Engineer: What is the target?

Analyst: A winged helix-turn-helix domain-containing protein from Methanosarcina sp. Z-7115, possibly just one domain of it.

Engineer: And the site?

Analyst: A largely helical surface with adjoining strands, where nonpolar patches lie among charged side chains. All structures and binding outcomes here are computed estimates, with none measured.

Engineer: The target sequence is: MDMEDLNSKIGKTSRALYQKLEEGESALNRIISEKFSEGSSMDTEDLNLKIGEAAGVLYRRLEKGECTLSQIKNYLAENGFDASIAIMAIGWLAREDKIHAYKASNIWLLKLN

The starting binder, an 87-residue minibinder with three helices, is: QEEKEEIIEILEFIIEILEILIKILEESGGPSDAAILKTALNNAEKIEKAIEESGDEELELLVKRVIYFIHFLKFLLKEIEKKIKKN

Structure prediction before any mutation:
């Protein structure tokens, strides 16, 4: 399989996943609004605050310069956030359109927009 | 319950497609792209296991984790697509 075939497969697979992610997000938001708008929301609010706090810490770090995913994970761990929270903090900033990525020396780097 | 099954189906599809994309990226000489997606795959599997083991009280928390994870995945896919288009 040559590079052109691989790039075509990457594009097709990526678009299929993106479409499914859109459908999944819609379904999950519906489930939240219909089934979980009350009750034990205190734990959920605490997690949202924790992800938001990690996103703020990450934002402040990125103001100083770009980071690899490994550097973000390590930095947030030093600030008390595990790897799962770090991924969600990146998702938080991405949803707000505050970060982008690029490659340098075949390594992904995240930076502020 | 029906909600739990629906959420698990979403995650299982995500896992399946991530595995395919990782394999393609490894063949195309994109080991850093594959490594990022392997991190994403590992996170998806952890969330799925947590959902399988969860009670009703924990499920809302886990659904919100999936939503933020989806935002992360959309970000990665946009950046991967930018790379392909520039070539």
């Amino acid at each position: 399989m040559d590079m052109e075939d691989l790039n075509s497969k990457i594009g097709k697979t990526s678009r299929a996943l993106y479409q499914k992610l859109e459908e999944g997000e819609s379904a999950l938001n519906r489930i939240i609004s219909e089934k979980f708008s009350e009750g034990s929301s205190m734990d959920t609010e605490d997690l949202n605050l924790k992800i938001g706090e990690a996103a703020g810490v990450l934002y402040r770090r990125l103001e100083k310069g770009e980071c690899t995913l490994s550097q973000i994970k390590n930095y947030l761990a030093e600030n008390g956030f595990d790897a799962s929270i770090a991924i969600m903090a990146i998702g938080w900033l991405a949803r707000e359109d505050k970060i982008h990525a690029y490659k340098a020396s075949n390594i992904w780097l995240l930076k502020l927009n | 319950q029906e909600e739990k099954e629906e959420i698990i189906e979403i995650l299982e599809f995500i896992i399946e497609i991530l595995e395919i994309l990782i394999k393609i990226l490894e063949e195309s000489g994109g080991p850093s792209d594959a490594a990022i997606l392997k991190t994403a795959l590992n996170n998806a599997e952890k969330i799925e296991k947590a959902i399988e083991e969860s009670g009703d009280e924990e499920l809302e928390l886990l659904v919100k984790r999936v939503i933020y994870f989806i935002h992360f995945l959309k970000f990665l896919l946009k950046e991967i697509e930018k790379k392909i288009k520039k070539n």

What happens with E3V in the binder's first helix and E60G in its third?

Analyst: The modelled interface improves. Val3 keeps the glutamate's packing against target Ile31 and Lys35 but gives up its salt bridge to Lys35. Gly60 leaves target Thr44 and only grazes Phe36. Neither glutamate seems essential, though these losses don't explain the gain. Both swaps carry forward, and each variant from here builds on, and is compared with, the best design so far.

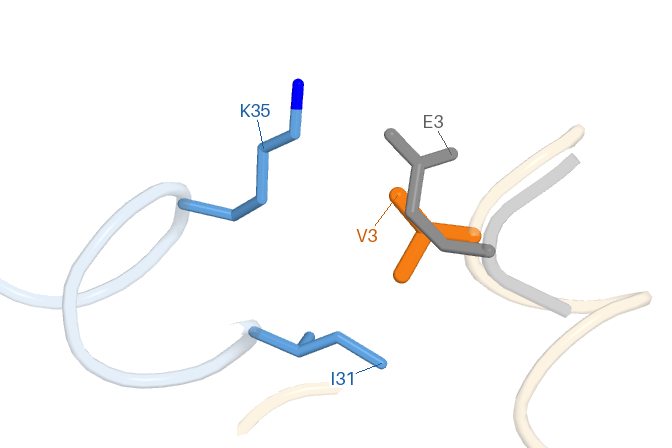
E3V beside target Ile31 and Lys35, with the old side chain gray, the new one orange and target residues blue. Here and below, any dashes link polar atoms that lie close in one sampled model; the text counts only contacts that most of the models share.

Engineer: What about L61H and L77Y, both in the third helix?

Analyst: Predicted binding is reduced, so neither stays. His61 holds target Leu47 but loses the leucine's contacts with Asp43 and Thr44. Tyr77 keeps target Ser14 and Tyr18 but loses Leu17. Leucine may fit these spots better than a more polar ring.

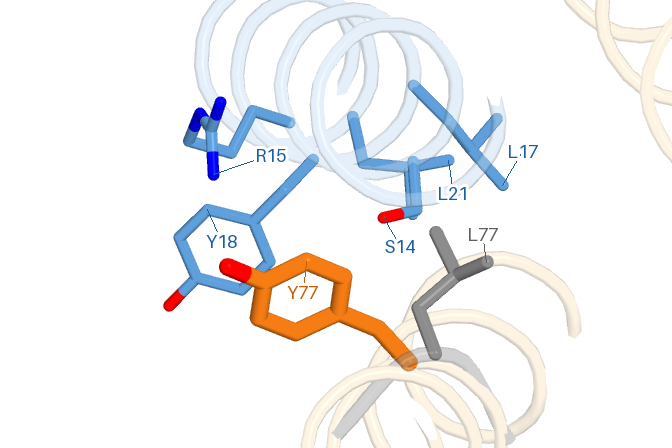
L77Y with target Ser14, Arg15, Leu17, Tyr18 and Leu21.

Engineer: And I67A with I84A, along the same helix?

Analyst: That is a large predicted loss. Binder Ile67 rests against target Leu28 and Ile32, and binder Ile84 against target Asn7 and Ile10. The alanines hardly reach the target, probably leaving nonpolar surface uncovered.

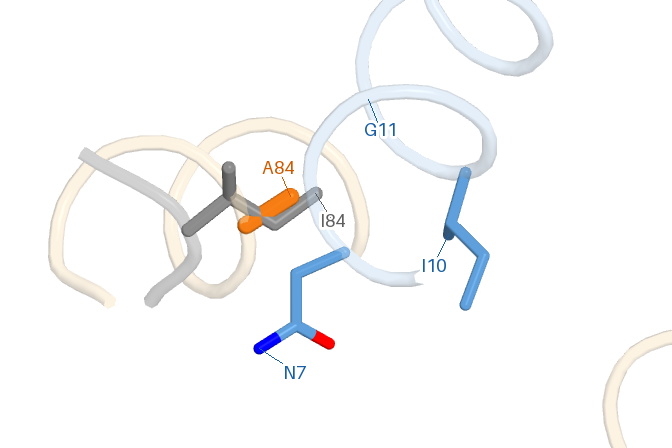
I84A with target Asn7, Ile10 and Gly11.

Engineer: How does I67V fare with L73F, also in the third helix?

Analyst: The modelled interface deteriorates sharply. Val67 retains target Leu28 but loses Ile32, while Phe73 meets target Leu21 as the leucine does. Nearby, binder Leu21 loses target Ile10 and Thr13. The shorter valine could leave a gap, or the ring could crowd the helices.

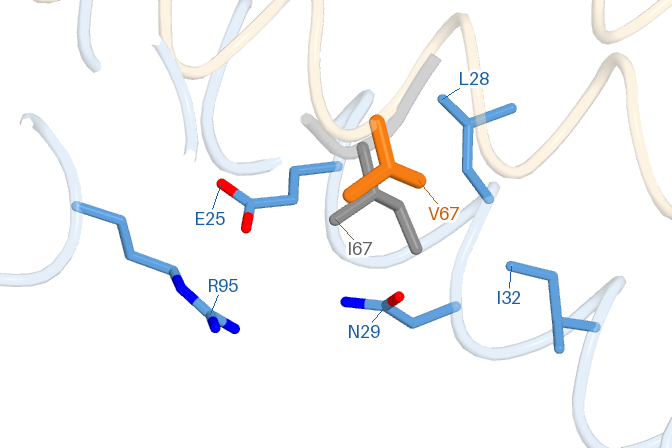
I67V with target Glu25, Leu28, Asn29, Ile32 and Arg95.

Engineer: What do F75Y and K78Y do on that helix?

Analyst: They are predicted to be very harmful together. Binder Phe75 nestles among target Ile90, Ala94, Ile99, His100, Ala101 and Leu110, whereas tyrosine keeps only Ala94. Its hydroxyl may be unwelcome in that mostly nonpolar pocket. Tyr78 also forfeits the lysine's contact with target Tyr18, so either swap could contribute.

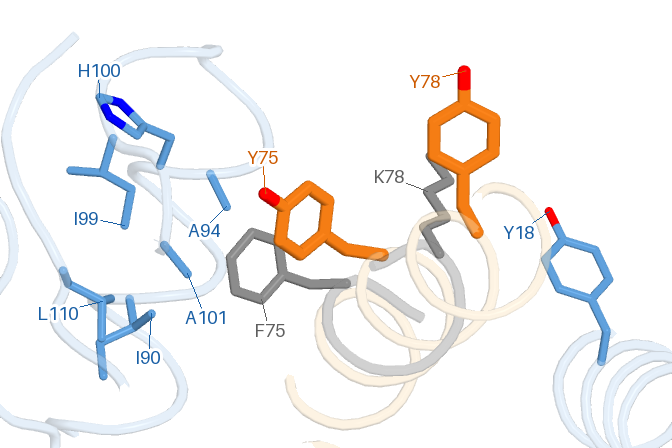
F75Y and K78Y with target Tyr18, Ile90, Ala94, Ile99, His100, Ala101 and Leu110.

Engineer: And N43A in the second helix, with R65Y and F75R?

Analyst: Predicted binding is greatly reduced. Arg75 forms hydrogen bonds to the target backbone and a salt bridge to target Asp97, but abandons most of the pocket. Ala43 loses a hydrogen bond to target Ser84, and Tyr65 trades target Leu47 for Asn48 and Ile51. The new polar bonds apparently cannot repay what is lost.

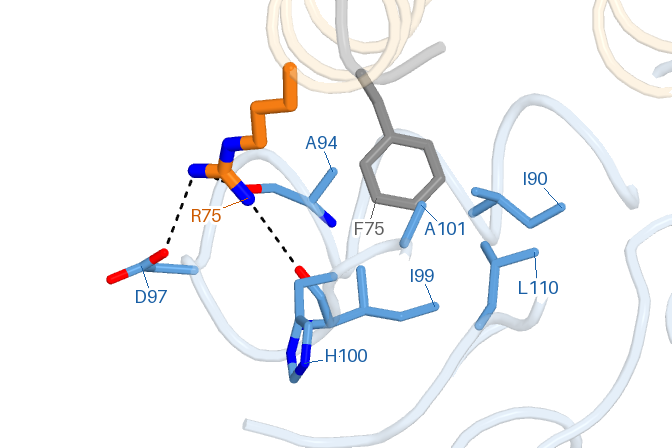
F75R with target Ile90, Ala94, Asp97, Ile99, His100, Ala101 and Leu110.

Engineer: What about L18F alone, in the first helix?

Analyst: It is a predicted loss. Binder Leu18 touches target Leu17, but phenylalanine finds no lasting partner. Binder Ile14 and Leu21 lose target contacts too, suggesting that the bulkier ring shifts how this helix lies.

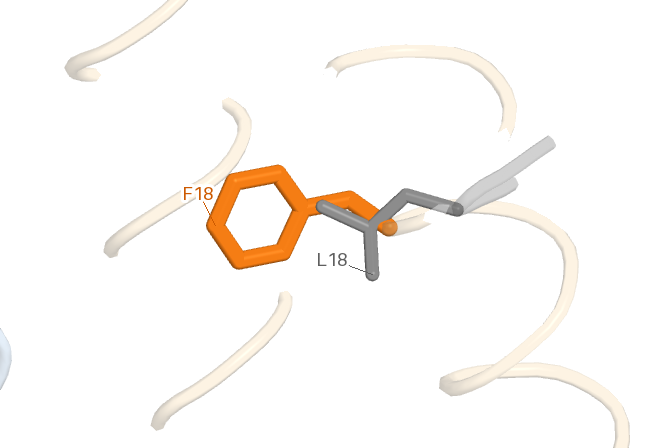
L18F with the old binder overlaid on the new pose, and no target residue near enough to draw.

Engineer: And K64V alone, in the third helix?

Analyst: The modelled interface improves greatly. The lysine lies against target Ile32 and Thr44 without a salt bridge, while valine sits against Thr44 and Leu47. Binder Tyr68 also gains a hydrogen bond to target Asn48. A compact nonpolar group probably suits this patch better than an unpaired charge. K64V joins the best design so far.

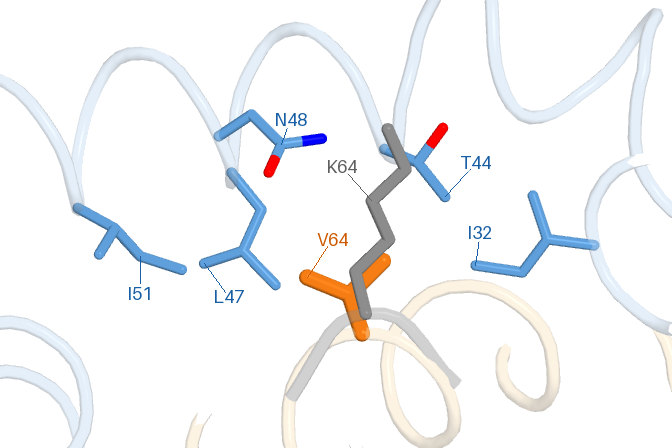
K64V with target Ile32, Thr44, Leu47, Asn48 and Ile51.

Engineer: What does S28Y do at the end of the first helix?

Analyst: It is predicted to be harmful. Tyrosine keeps the serine's contact with target Leu6 and adds Met1. However, binder His71 loses its hydrogen bond to target Glu25, and binder Glu81 its salt bridge to target Arg15. Reaching the target's terminus may disturb the fit elsewhere.

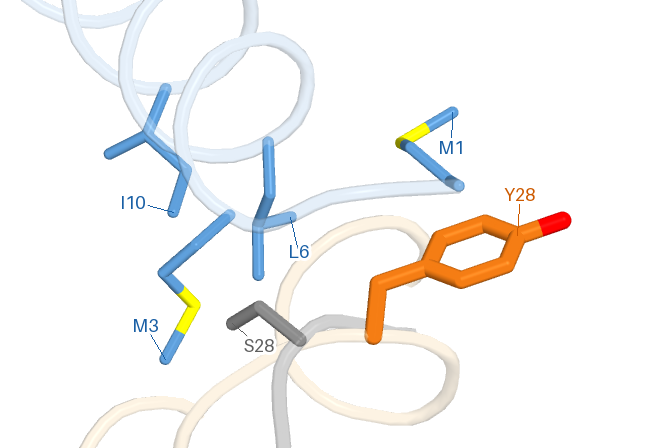
S28Y with target Met1, Met3, Leu6 and Ile10.

Engineer: How about E6D in the first helix, with R65Q and K74E in the third?

Analyst: The result is a large predicted loss. Glu74 replaces a salt bridge to target Glu25 with a close approach of like charges, a plausible penalty. The shorter Asp6 also loses target Ile31 and the salt bridge to Arg30. Gln65 keeps the arginine's packing on target Met88.

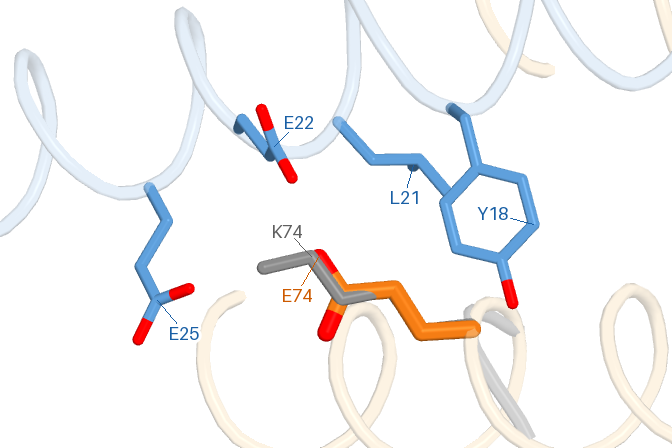
K74E with target Tyr18, Leu21, Glu22 and Glu25.

Engineer: And I70E, F75Y and I80P, all in the third helix?

Analyst: Predicted binding is reduced severely, and the binder has no reliable placement, so the new contacts are unknown. Beforehand, binder Ile70 meets target Leu21 and Glu25, Phe75 fills its pocket, and Ile80 meets target Trp108. An acid near Glu25, a buried hydroxyl or a helix-breaking proline could each be responsible.

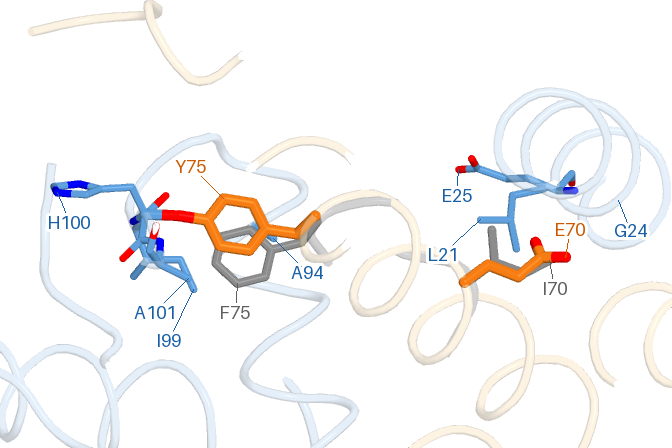
F75Y and I70E with target Leu21, Gly24, Glu25, Ala94, Ile99, His100 and Ala101.

Engineer: What about G30M in a loop, S32E in the second helix and K83Q in the third?

Analyst: Together they are a predicted gain, and all carry forward. Glu32 keeps the serine's contact with target Asn106 and adds a salt bridge to Lys103. Gln83 removes a positive charge beside that same target lysine and reaches Trp108. Met30 just brushes target Ile10, where glycine has no steady contact. Better charge matching is plausible, but no swap can be credited individually.

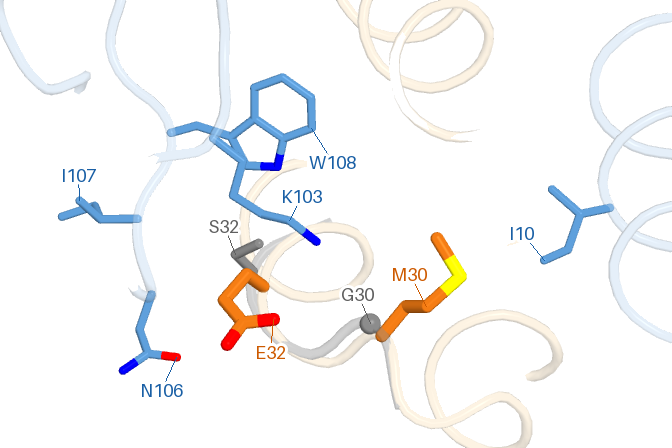
S32E and G30M with target Ile10, Lys103, Asn106, Ile107 and Trp108.

Engineer: What does I84A do by itself?

Analyst: The modelled interface deteriorates. Alanine still touches target Ile10, but presumably covers less of it than isoleucine, and binder Glu79 loses its hydrogen bond to the backbone of target Ala101. The decline is smaller than with I67A included, hinting that both isoleucines matter, although the background design differs.

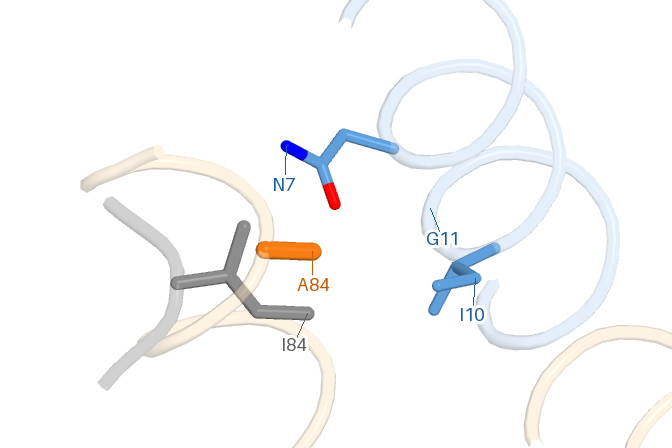
I84A with target Asn7, Ile10 and Gly11.

Engineer: And V63A, in the third helix?

Analyst: Predicted binding is essentially unchanged. Alanine keeps target Ile32 and loses Leu28, which binder Ile7, Ile10, Val66 and Ile67 also cover. That overlap may explain the tolerance. The best design so far keeps valine.

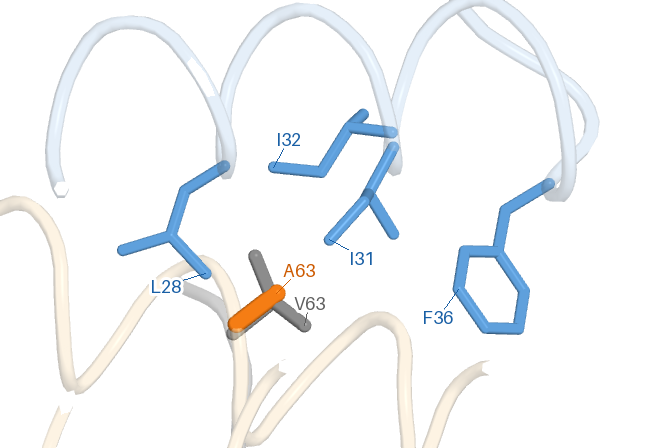
V63A with target Leu28, Ile31, Ile32 and Phe36.

Engineer: How do E6Y and L73I fare?

Analyst: The pair is predicted to be harmless, but brings no clear gain and isn't kept. Tyr6 exchanges target Ile31 and the Arg30 salt bridge for packing against Gly24, Ala27 and Leu28. Ile73 still meets target Leu21. The new packing, or a new salt bridge from binder Glu9 to target Lys20, may offset the loss.

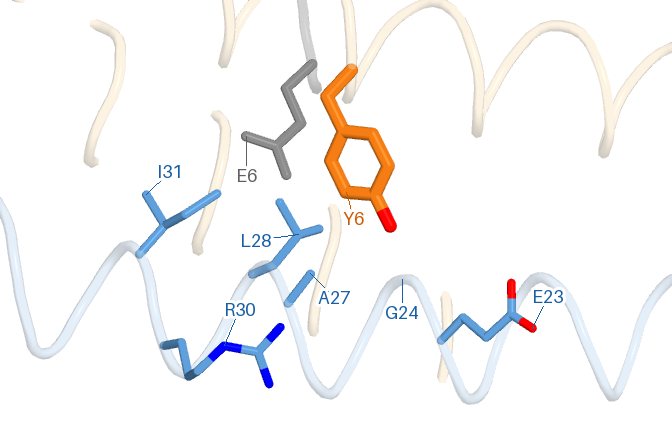
E6Y with target Glu23, Gly24, Ala27, Leu28, Arg30 and Ile31.

Engineer: What about I7Y in the first helix, with E32Y and N43R in the second?

Analyst: The modelled interface deteriorates badly. Tyr32 keeps target Asn106 but loses Lys103 and the salt bridge. Arg43 moves from target Ile87 to Ser84, while Tyr7 adds target Ile31 to Leu28. The missing charge pair may matter, as may fitting in larger side chains.

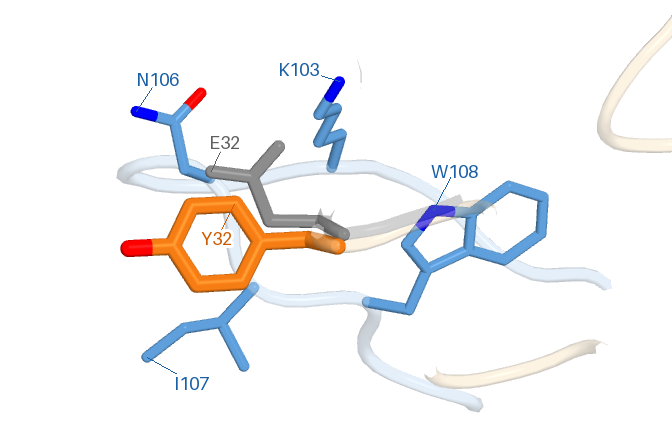
E32Y with target Lys103, Asn106, Ile107 and Trp108.

Engineer: And H71S, K74R and E79I, in the third helix?

Analyst: They bring a large predicted loss. Ser71 keeps target Gly91 but no longer reaches Arg95. Arg74 pairs with target Glu25, losing the Glu22 salt bridge and the lysine's packing. Ile79 lies against target Ala101, Tyr102 and Trp108, but its side chain cannot make the glutamate's hydrogen bond to the Ala101 backbone.

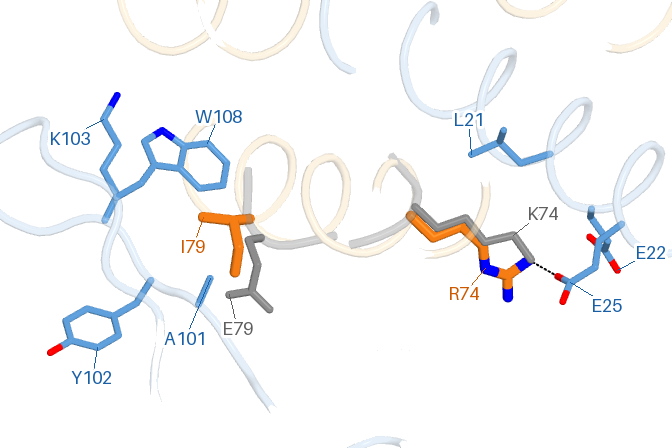
K74R and E79I with target Leu21, Glu22, Glu25, Ala101, Tyr102, Lys103 and Trp108.

Engineer: What does K74R do alone?

Analyst: Predicted binding is about the same, so lysine stays. Arginine loses target Leu21 but keeps Tyr18 and the salt bridges to Glu22 and Glu25. Either positive side chain seems to serve, which points to H71S, E79I or the combination as the trouble in the previous variant.

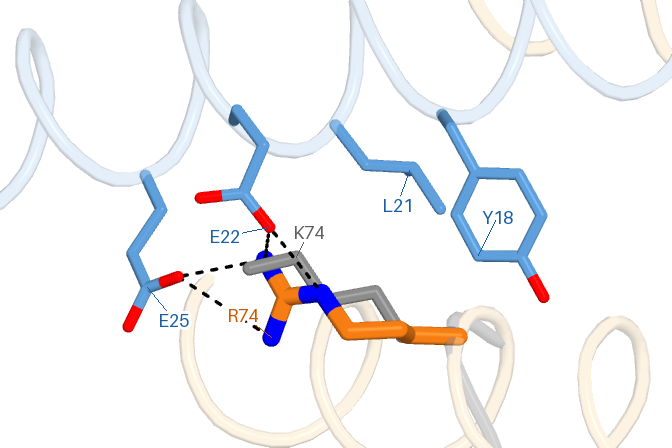
K74R with target Tyr18, Leu21, Glu22 and Glu25.

Engineer: Which design comes out best overall?

Analyst: The one carrying E3V, G30M, S32E, E60G, K64V and K83Q. Its interface is confidently modelled, and predicted binding is much improved over the start. Its sequence is: QEVKEEIIEILEFIIEILEILIKILEESGMPEDAAILKTALNNAEKIEKAIEESGDEELGLLVVRVIYFIHFLKFLLKEIEKQIKKN

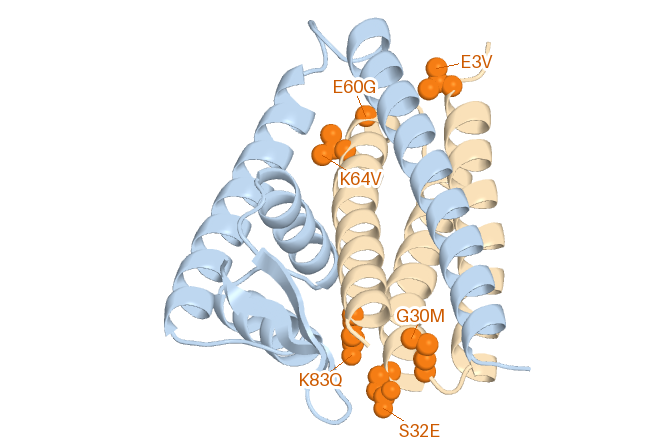
The final complex, with the target pale blue, the binder pale orange and side chains that differ from the start as orange spheres.

Engineer: So what does this target want from a binder?

Analyst: The predictions favor a mostly nonpolar face, centered on the binder's third helix and supported by its first. The clearest single-swap evidence is for valine at binder position 64, against target Thr44 and Leu47. Single swaps also favor Leu18 over phenylalanine, Ser28 over tyrosine and Ile84 over alanine.

Combined swaps suggest keeping binder Phe75 in the pocket between target Ile90 and Leu110, Ile67 against target Leu28, and leucines at 61 and 77. Binder His71 and Glu79 may also be worth preserving.

For charge, the predictions favor lysine or arginine at binder position 74, facing target Glu22 and Glu25, and probably an acid at 32 with a neutral residue at 83, near target Lys103. Binder positions 6, 63 and 73 tolerate some changes.

They argue against polar groups in the Phe75 pocket, acids facing target Glu25, proline within the third helix, shortening the isoleucines at 67 and 84, and adding bulky rings where smaller side chains already fit.